# A Helical Minibinder Against a Pseudomonas Ig-like Domain

The target was a bacterial Ig-like domain-containing protein from Pseudomonas, or possibly one domain of it: MSTEKNTVPVITSMKDSQGEEIPNSGTTSSTVVQSSGLASAGDELQIFDGATLKGRVVADAAGTWHFILTALSLGVHSITARGRVLHSQARTFTVKA

The starting minibinder had 63 residues: NRARISRLERHLRWLQNFKRNLEGQIRMADDGTDPQEVRDALQGLRRIRAMIRRVRRKIAALQ

Co-folded model of the target and the binder:
Amino acid sequence: MSTEKNTVPVITSMKDSQGEEIPNSGTTSSTVVQSSGLASAGDELQIFDGATLKGRVVADAAGTWHFILTALSLGVHSITARGRVLHSQARTFTVKA
Amino acid sequence: NRARISRLERHLRWLQNFKRNLEGQIRMADDGTDPQEVRDALQGLRRIRAMIRRVRRKIAALQ
Repeated sequence: MSTEKNTVPVITSMKDSQGEEIPNSGTTSSTVVQSSGLASAGDELQIFDGATLKGRVVADAAGTWHFILTALSLGVHSITARGRVLHSQARTFTVKA
Repeated sequence: NRARISRLERHLRWLQNFKRNLEGQIRMADDGTDPQEVRDALQGLRRIRAMIRRVRRKIAALQ
């Protein structure tokens, strides 16, 4: 994948602490989840859970980023990666006990 | 026991990679970083370390 073509942030993967993919609208019992995706190389992204800023990450030279979501509460989470202009589609999952 | 150990070793490698990514995320924190983001990441790191210890104990118990 060429980094020159990825100007819109994309969330490509959510993995639990077992390394298992959490599909969109899926469930997990993990309160620690790795989100991963694509963006333009060097872009700073803000990672949101709903309206709450969880942190920031910079896409590497390949246009790849990883952000670990920690301290996840029980219930539904809707994650977006937000660049300066463009935002990813939401990636949603539910944390259960 | 070999199949169980192999499964645990794969899980351990995943957790170690997860830990490396989280450590890198913490290292990127600066004066503009929300302190709550750092506290949450540090707590997550403690949880991941505990998981790694647990998996290592399970491997040791099977050898």

The site combined target strands, carrying Val33, Gln34 and His66 to Ile68, with loops carrying Asp16 to Gly19, Thr31, Val32 and Thr70. The binder's first helix lay across the hydrophobic side chain of target Ile68, while its second reached target Thr31, Lys54 and Thr70.

The structures and binding effects described here were computed rather than measured, and are best taken as plausible estimates. Each design made one edit to the parent sequence, meaning the best binder up to that point.

## Isoleucine in place of Asn21

Binder Asn21 hydrogen-bonded to target Gln34 and rested against Ile68. Isoleucine was predicted to leave stability about the same, and was not kept. It lay against target His66, Phe67 and Ile68, so added nonpolar contact may have offset the lost hydrogen bond.

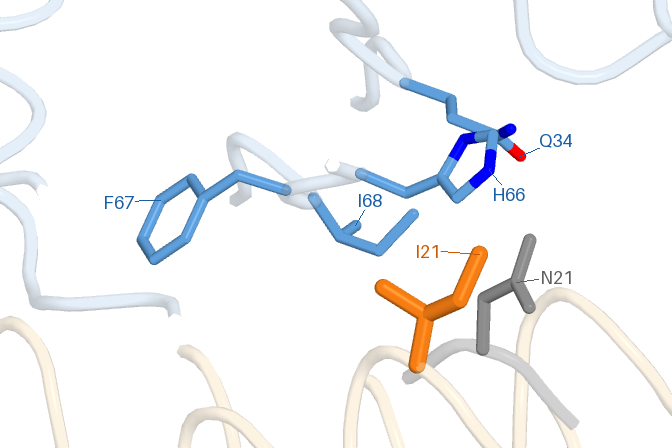
Isoleucine (orange) in place of Asn21 (gray), with target Gln34, His66, Phe67 and Ile68 (blue). Throughout, dashed lines are the polar contacts of just the one model drawn; the text goes by what most predictions agree on, which may be fewer bonds.

## Glycine in place of Met28

Binder Met28 only grazed target Val58. Removing its side chain had little predicted effect, and the parent sequence stood. Glycine made no lasting contact, suggesting that this position contributed little.

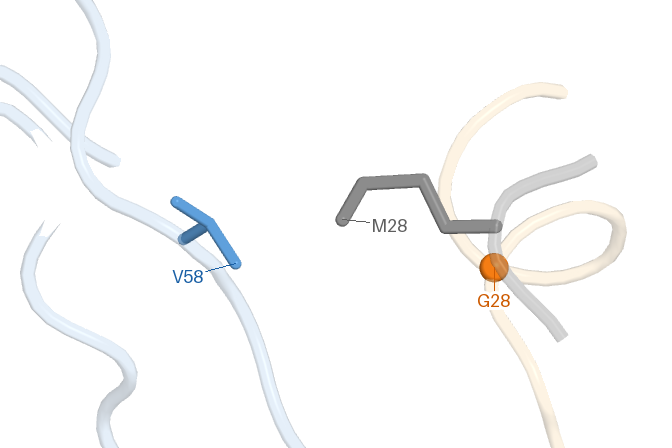
Glycine in place of Met28, with target Val58.

## Glutamine in place of Met51

On the binder's second helix, Met51 leaned on target Ser17. Predicted stability was essentially unchanged with glutamine, so methionine stayed. Glutamine merely brushed target Ser17 and Gln18, while binder Asp30 gained a salt bridge to target Arg56. The methionine contact was probably minor or readily compensated.

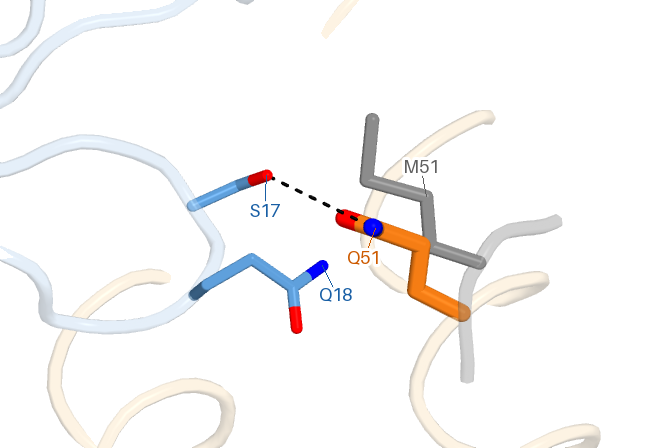
Glutamine in place of Met51, with target Ser17 and Gln18.

## Phenylalanine in place of Leu22

Binder Leu22 sat against target Ile68 and Thr70. Phenylalanine was predicted to destabilize the complex greatly and was discarded. The binder could no longer be placed reliably on the target, perhaps because the rigid ring needed more room than leucine had occupied.

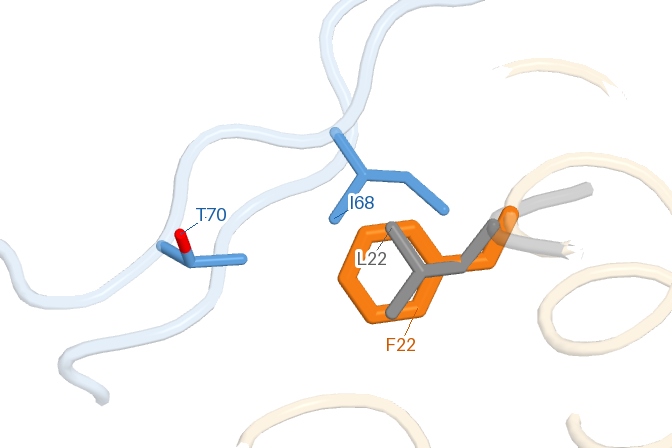
Phenylalanine in place of Leu22, with target Ile68 and Thr70.

## Glycine in place of Arg47

Binder Arg47, on the second helix, hydrogen-bonded to target Thr31. The edit was predicted to be roughly neutral and was not retained. Glycine had no steady partner on the target, so the hydrogen bond apparently brought little net benefit.

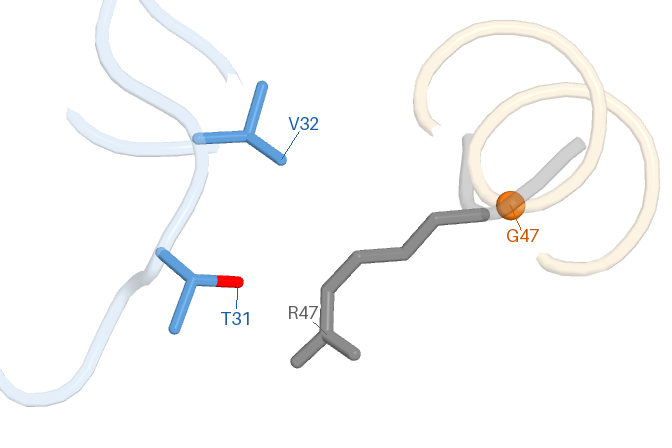
Glycine in place of Arg47, with target Thr31 and Val32.

## Isoleucine in place of Gln25

Binder Gln25 touched target Phe67 and Ile68 and hydrogen-bonded to the Ile68 backbone. A large destabilization was predicted for isoleucine, and glutamine remained. No dependable bound arrangement emerged. A hydrocarbon side chain cannot hydrogen-bond to a strand's backbone, which may explain the loss.

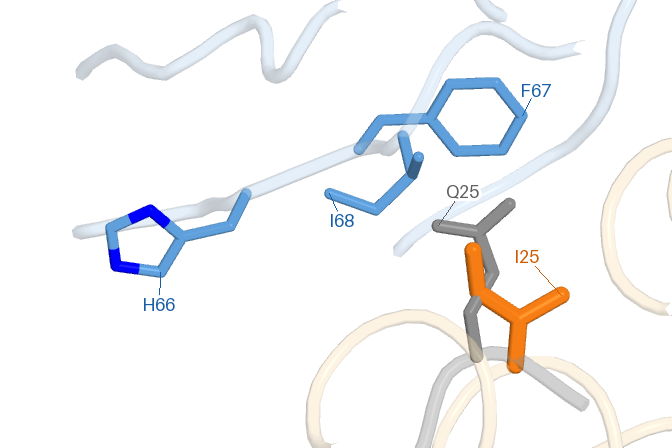
Isoleucine in place of Gln25, laid onto the parent pose, with target His66, Phe67 and Ile68.

## Glycine in place of Leu22

This edit removed the binder side chain that met target Ile68 and Thr70. It was predicted to destabilize the complex and was dropped. Glycine scarcely reached Ile68, and its flexibility may also have weakened the helix. Together with the phenylalanine result, this suggested a space suited to a medium-sized side chain.

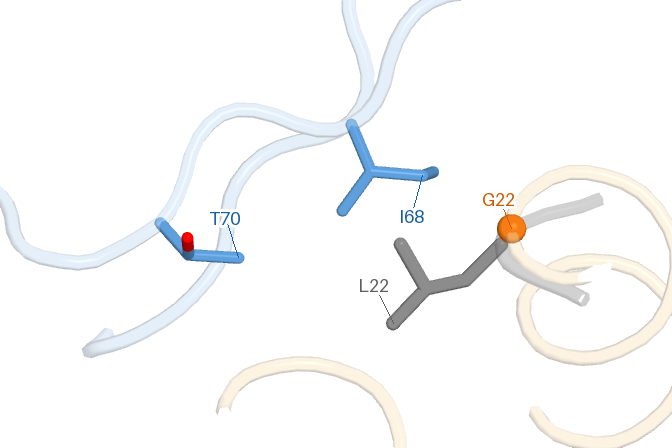
Glycine in place of Leu22, with target Ile68 and Thr70.

## Lysine in place of Phe18

The ring of binder Phe18 covered target Val32, Val33, Gln34 and Ile68. Lysine was predicted to destabilize the complex severely, so the parent sequence was kept. The binder's placement became uncertain, plausibly because a flexible, charged side chain suited this largely nonpolar patch poorly.

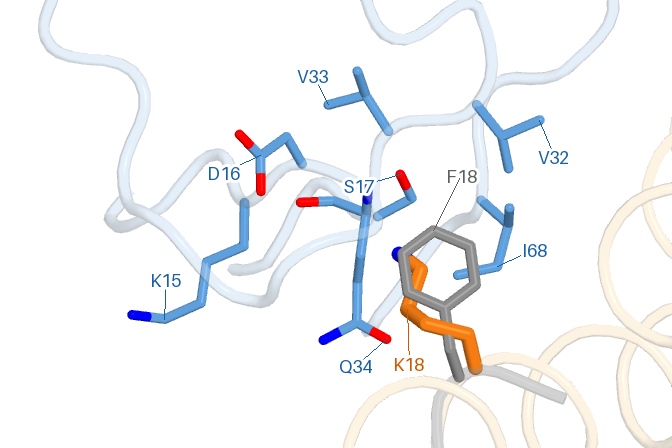
Lysine in place of Phe18, laid onto the parent pose, with target residues including Val32, Val33, Gln34 and Ile68.

## Aspartate in place of Arg47

This design reversed the charge of binder Arg47, the hydrogen-bond partner of target Thr31. Aspartate was predicted to stabilize the complex and entered the parent sequence. It hardly touched Thr31, but binder Asp40 gained a salt bridge to target Lys54, and the backbone of binder Ala41 hydrogen-bonded to target Thr70. Since simply removing arginine had been neutral, the acidic group itself may have helped the second helix settle against the target.

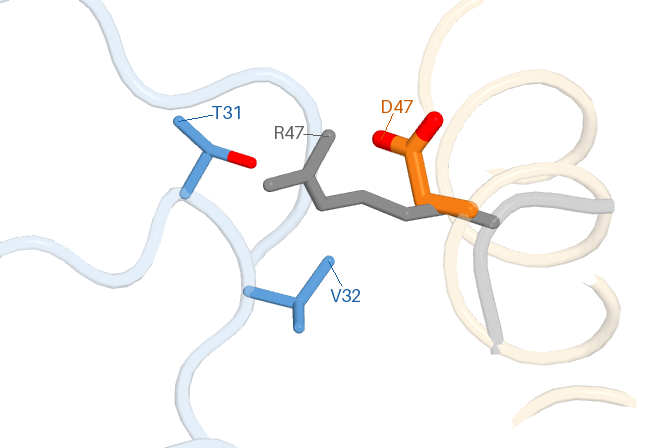
Aspartate in place of Arg47, with target Thr31 and Val32.

## Isoleucine in place of Asp47

Binder Asp47 made only glancing contact with target Thr31. With isoleucine the complex was predicted to be less stable, and aspartate stayed. Contact with Thr31 remained marginal, but the new bonds from binder Asp40 and Ala41 disappeared, consistent with an indirect role for aspartate.

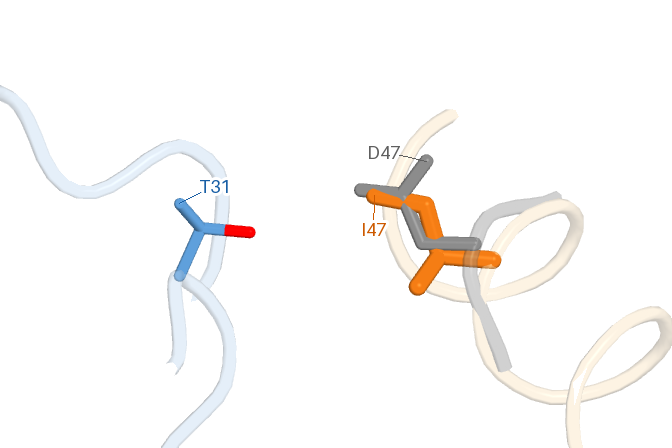
Isoleucine in place of Asp47, with target Thr31.

## Isoleucine in place of Asn21, alongside Asp47

In the parent sequence carrying Asp47, binder Asn21 still hydrogen-bonded to target Gln34 and touched Ile68. Here isoleucine was predicted to stabilize the complex, and it was carried forward. It rested on target His66 and Ile68, while binder Asn17 took over the hydrogen bonding to Gln34. That replacement bond had not appeared in the earlier design with this edit, and may explain why the two outcomes differed.

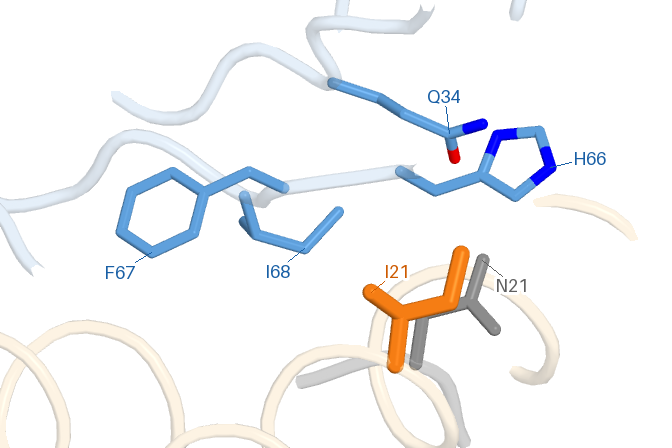
Isoleucine in place of Asn21, with target Gln34, His66, Phe67 and Ile68.

## Arginine in place of Phe18

Binder Phe18 now contacted target Asp16 as well as Val32, Val33, Gln34 and Ile68. Arginine was predicted to destabilize the complex sharply and was rejected. It hydrogen-bonded to Gln34 and still met Ile68, but lost the valines, and binder His11 let go of target Ser17 and Gln18. As with lysine, a charged chain seemed unable to replace the ring's nonpolar surface.

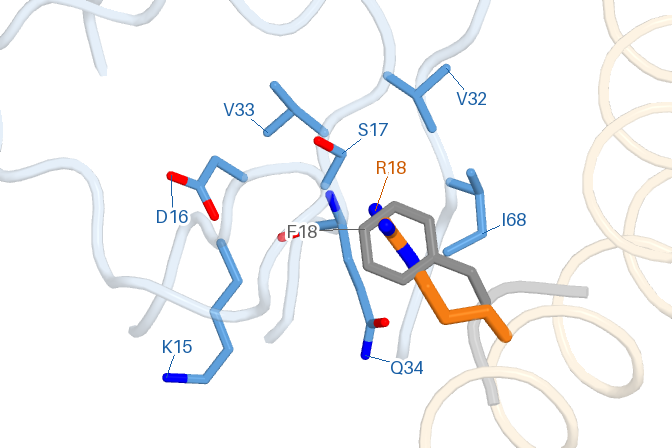
Arginine in place of Phe18, with target residues including Asp16, Val32, Val33, Gln34 and Ile68.

## Valine in place of Trp14

Binder Trp14 spread over target Lys15, Ser17, Gly19 and Gln34 and hydrogen-bonded to the Asp16 backbone. Valine was predicted to stabilize the complex, and this design became the parent sequence. Valine touched only target Gln18 and Gly19, but binder Ile21 gained contact with target Gln34 and Phe67. Less bulk beside the loop may have let the first helix seat better on the strands.

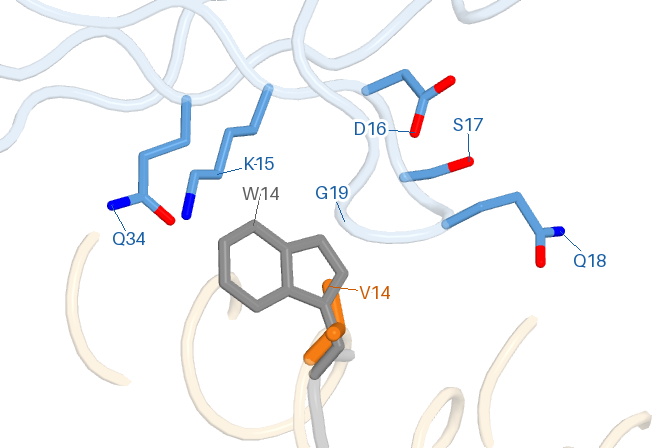
Valine in place of Trp14, with target Lys15 to Gly19 and Gln34.

## Valine in place of Gln25

Binder Gln25 still lay against target Phe67 and Ile68, bonded to the latter's backbone. The prediction for valine was a strongly destabilized complex, and the edit was set aside. Valine made no persistent contact, and binder Ile21 lost target Gln34 and Phe67. Like isoleucine, it lacked a polar group, which pointed again to the backbone hydrogen bond.

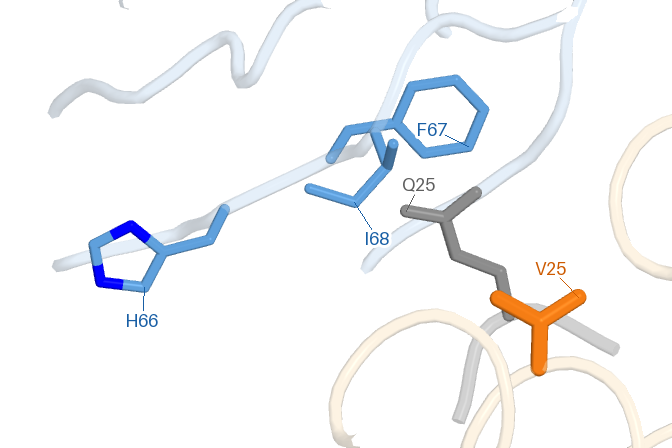
Valine in place of Gln25, with target His66, Phe67 and Ile68.

## Tyrosine in place of Val14

Binder Val14 rested on target Gln18 and Gly19. Tyrosine was predicted to destabilize the complex, so valine was retained. The ring added contacts with target Lys15 and Ser17, but binder Asn17 and Ile21 both lost target Gln34. As with tryptophan, wider coverage of the loop seemed to come at the expense of the fit farther along the helix.

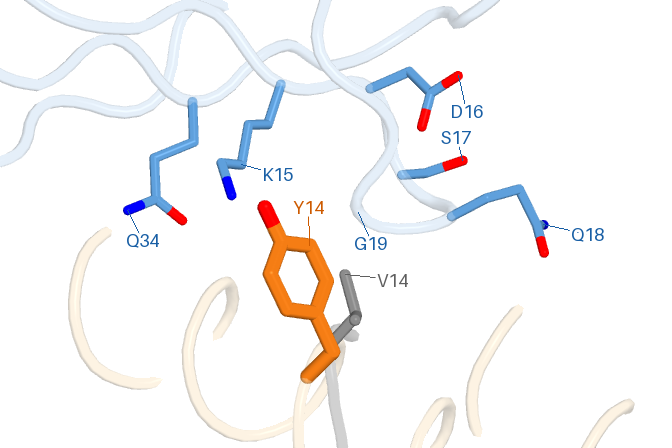
Tyrosine in place of Val14, with target Lys15 to Gly19 and Gln34.

## Asparagine in place of Gln25

This edit shortened the binder side chain that met target Phe67 and bonded to the Ile68 backbone. It was predicted neither to stabilize nor to destabilize the complex appreciably, and glutamine stayed. Asparagine touched Phe67 and hydrogen-bonded to the backbone of target His66 and Ile68, suggesting that the amide mattered more than the exact length.

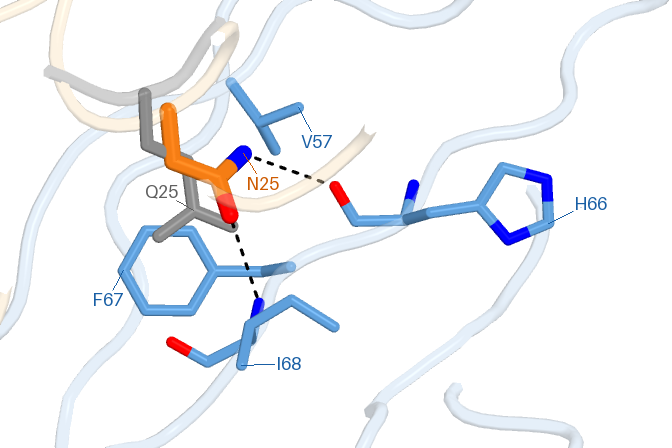
Asparagine in place of Gln25, with target Val57, His66, Phe67 and Ile68.

## The resulting binder and the target's preferences

The best design had valine in place of Trp14, isoleucine in place of Asn21 and aspartate in place of Arg47. Its interface was modelled with confidence, and its complex was predicted to be far more stable than the starting one.

Its sequence was: NRARISRLERHLRVLQNFKRILEGQIRMADDGTDPQEVRDALQGLRDIRAMIRRVRRKIAALQ

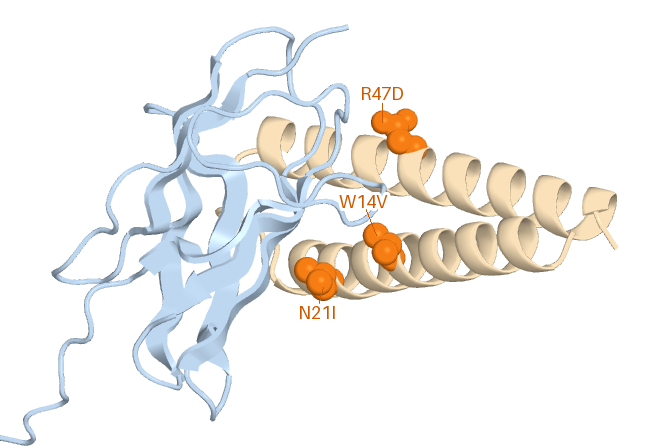
The whole final complex, with the target pale blue, the binder pale orange and the side chains that differ from the start as orange spheres.

The predictions favored an interface carried by the binder's first helix around target Ile68. They preferred phenylalanine at binder position 18 over the nonpolar patch, a medium-sized leucine at 22, and an amide at 25 to bond with the target's backbone. Around this core they favored a compact valine at 14, aspartate at 47 and, with that aspartate present, isoleucine at 21. Binder positions 28 and 51 tolerated the edit tried at each.

The predictions disfavored positive charge at binder position 18, phenylalanine or glycine at 22, branched nonpolar residues at 25 and bulky aromatic rings at 14, even though those rings touched more of the target's loop.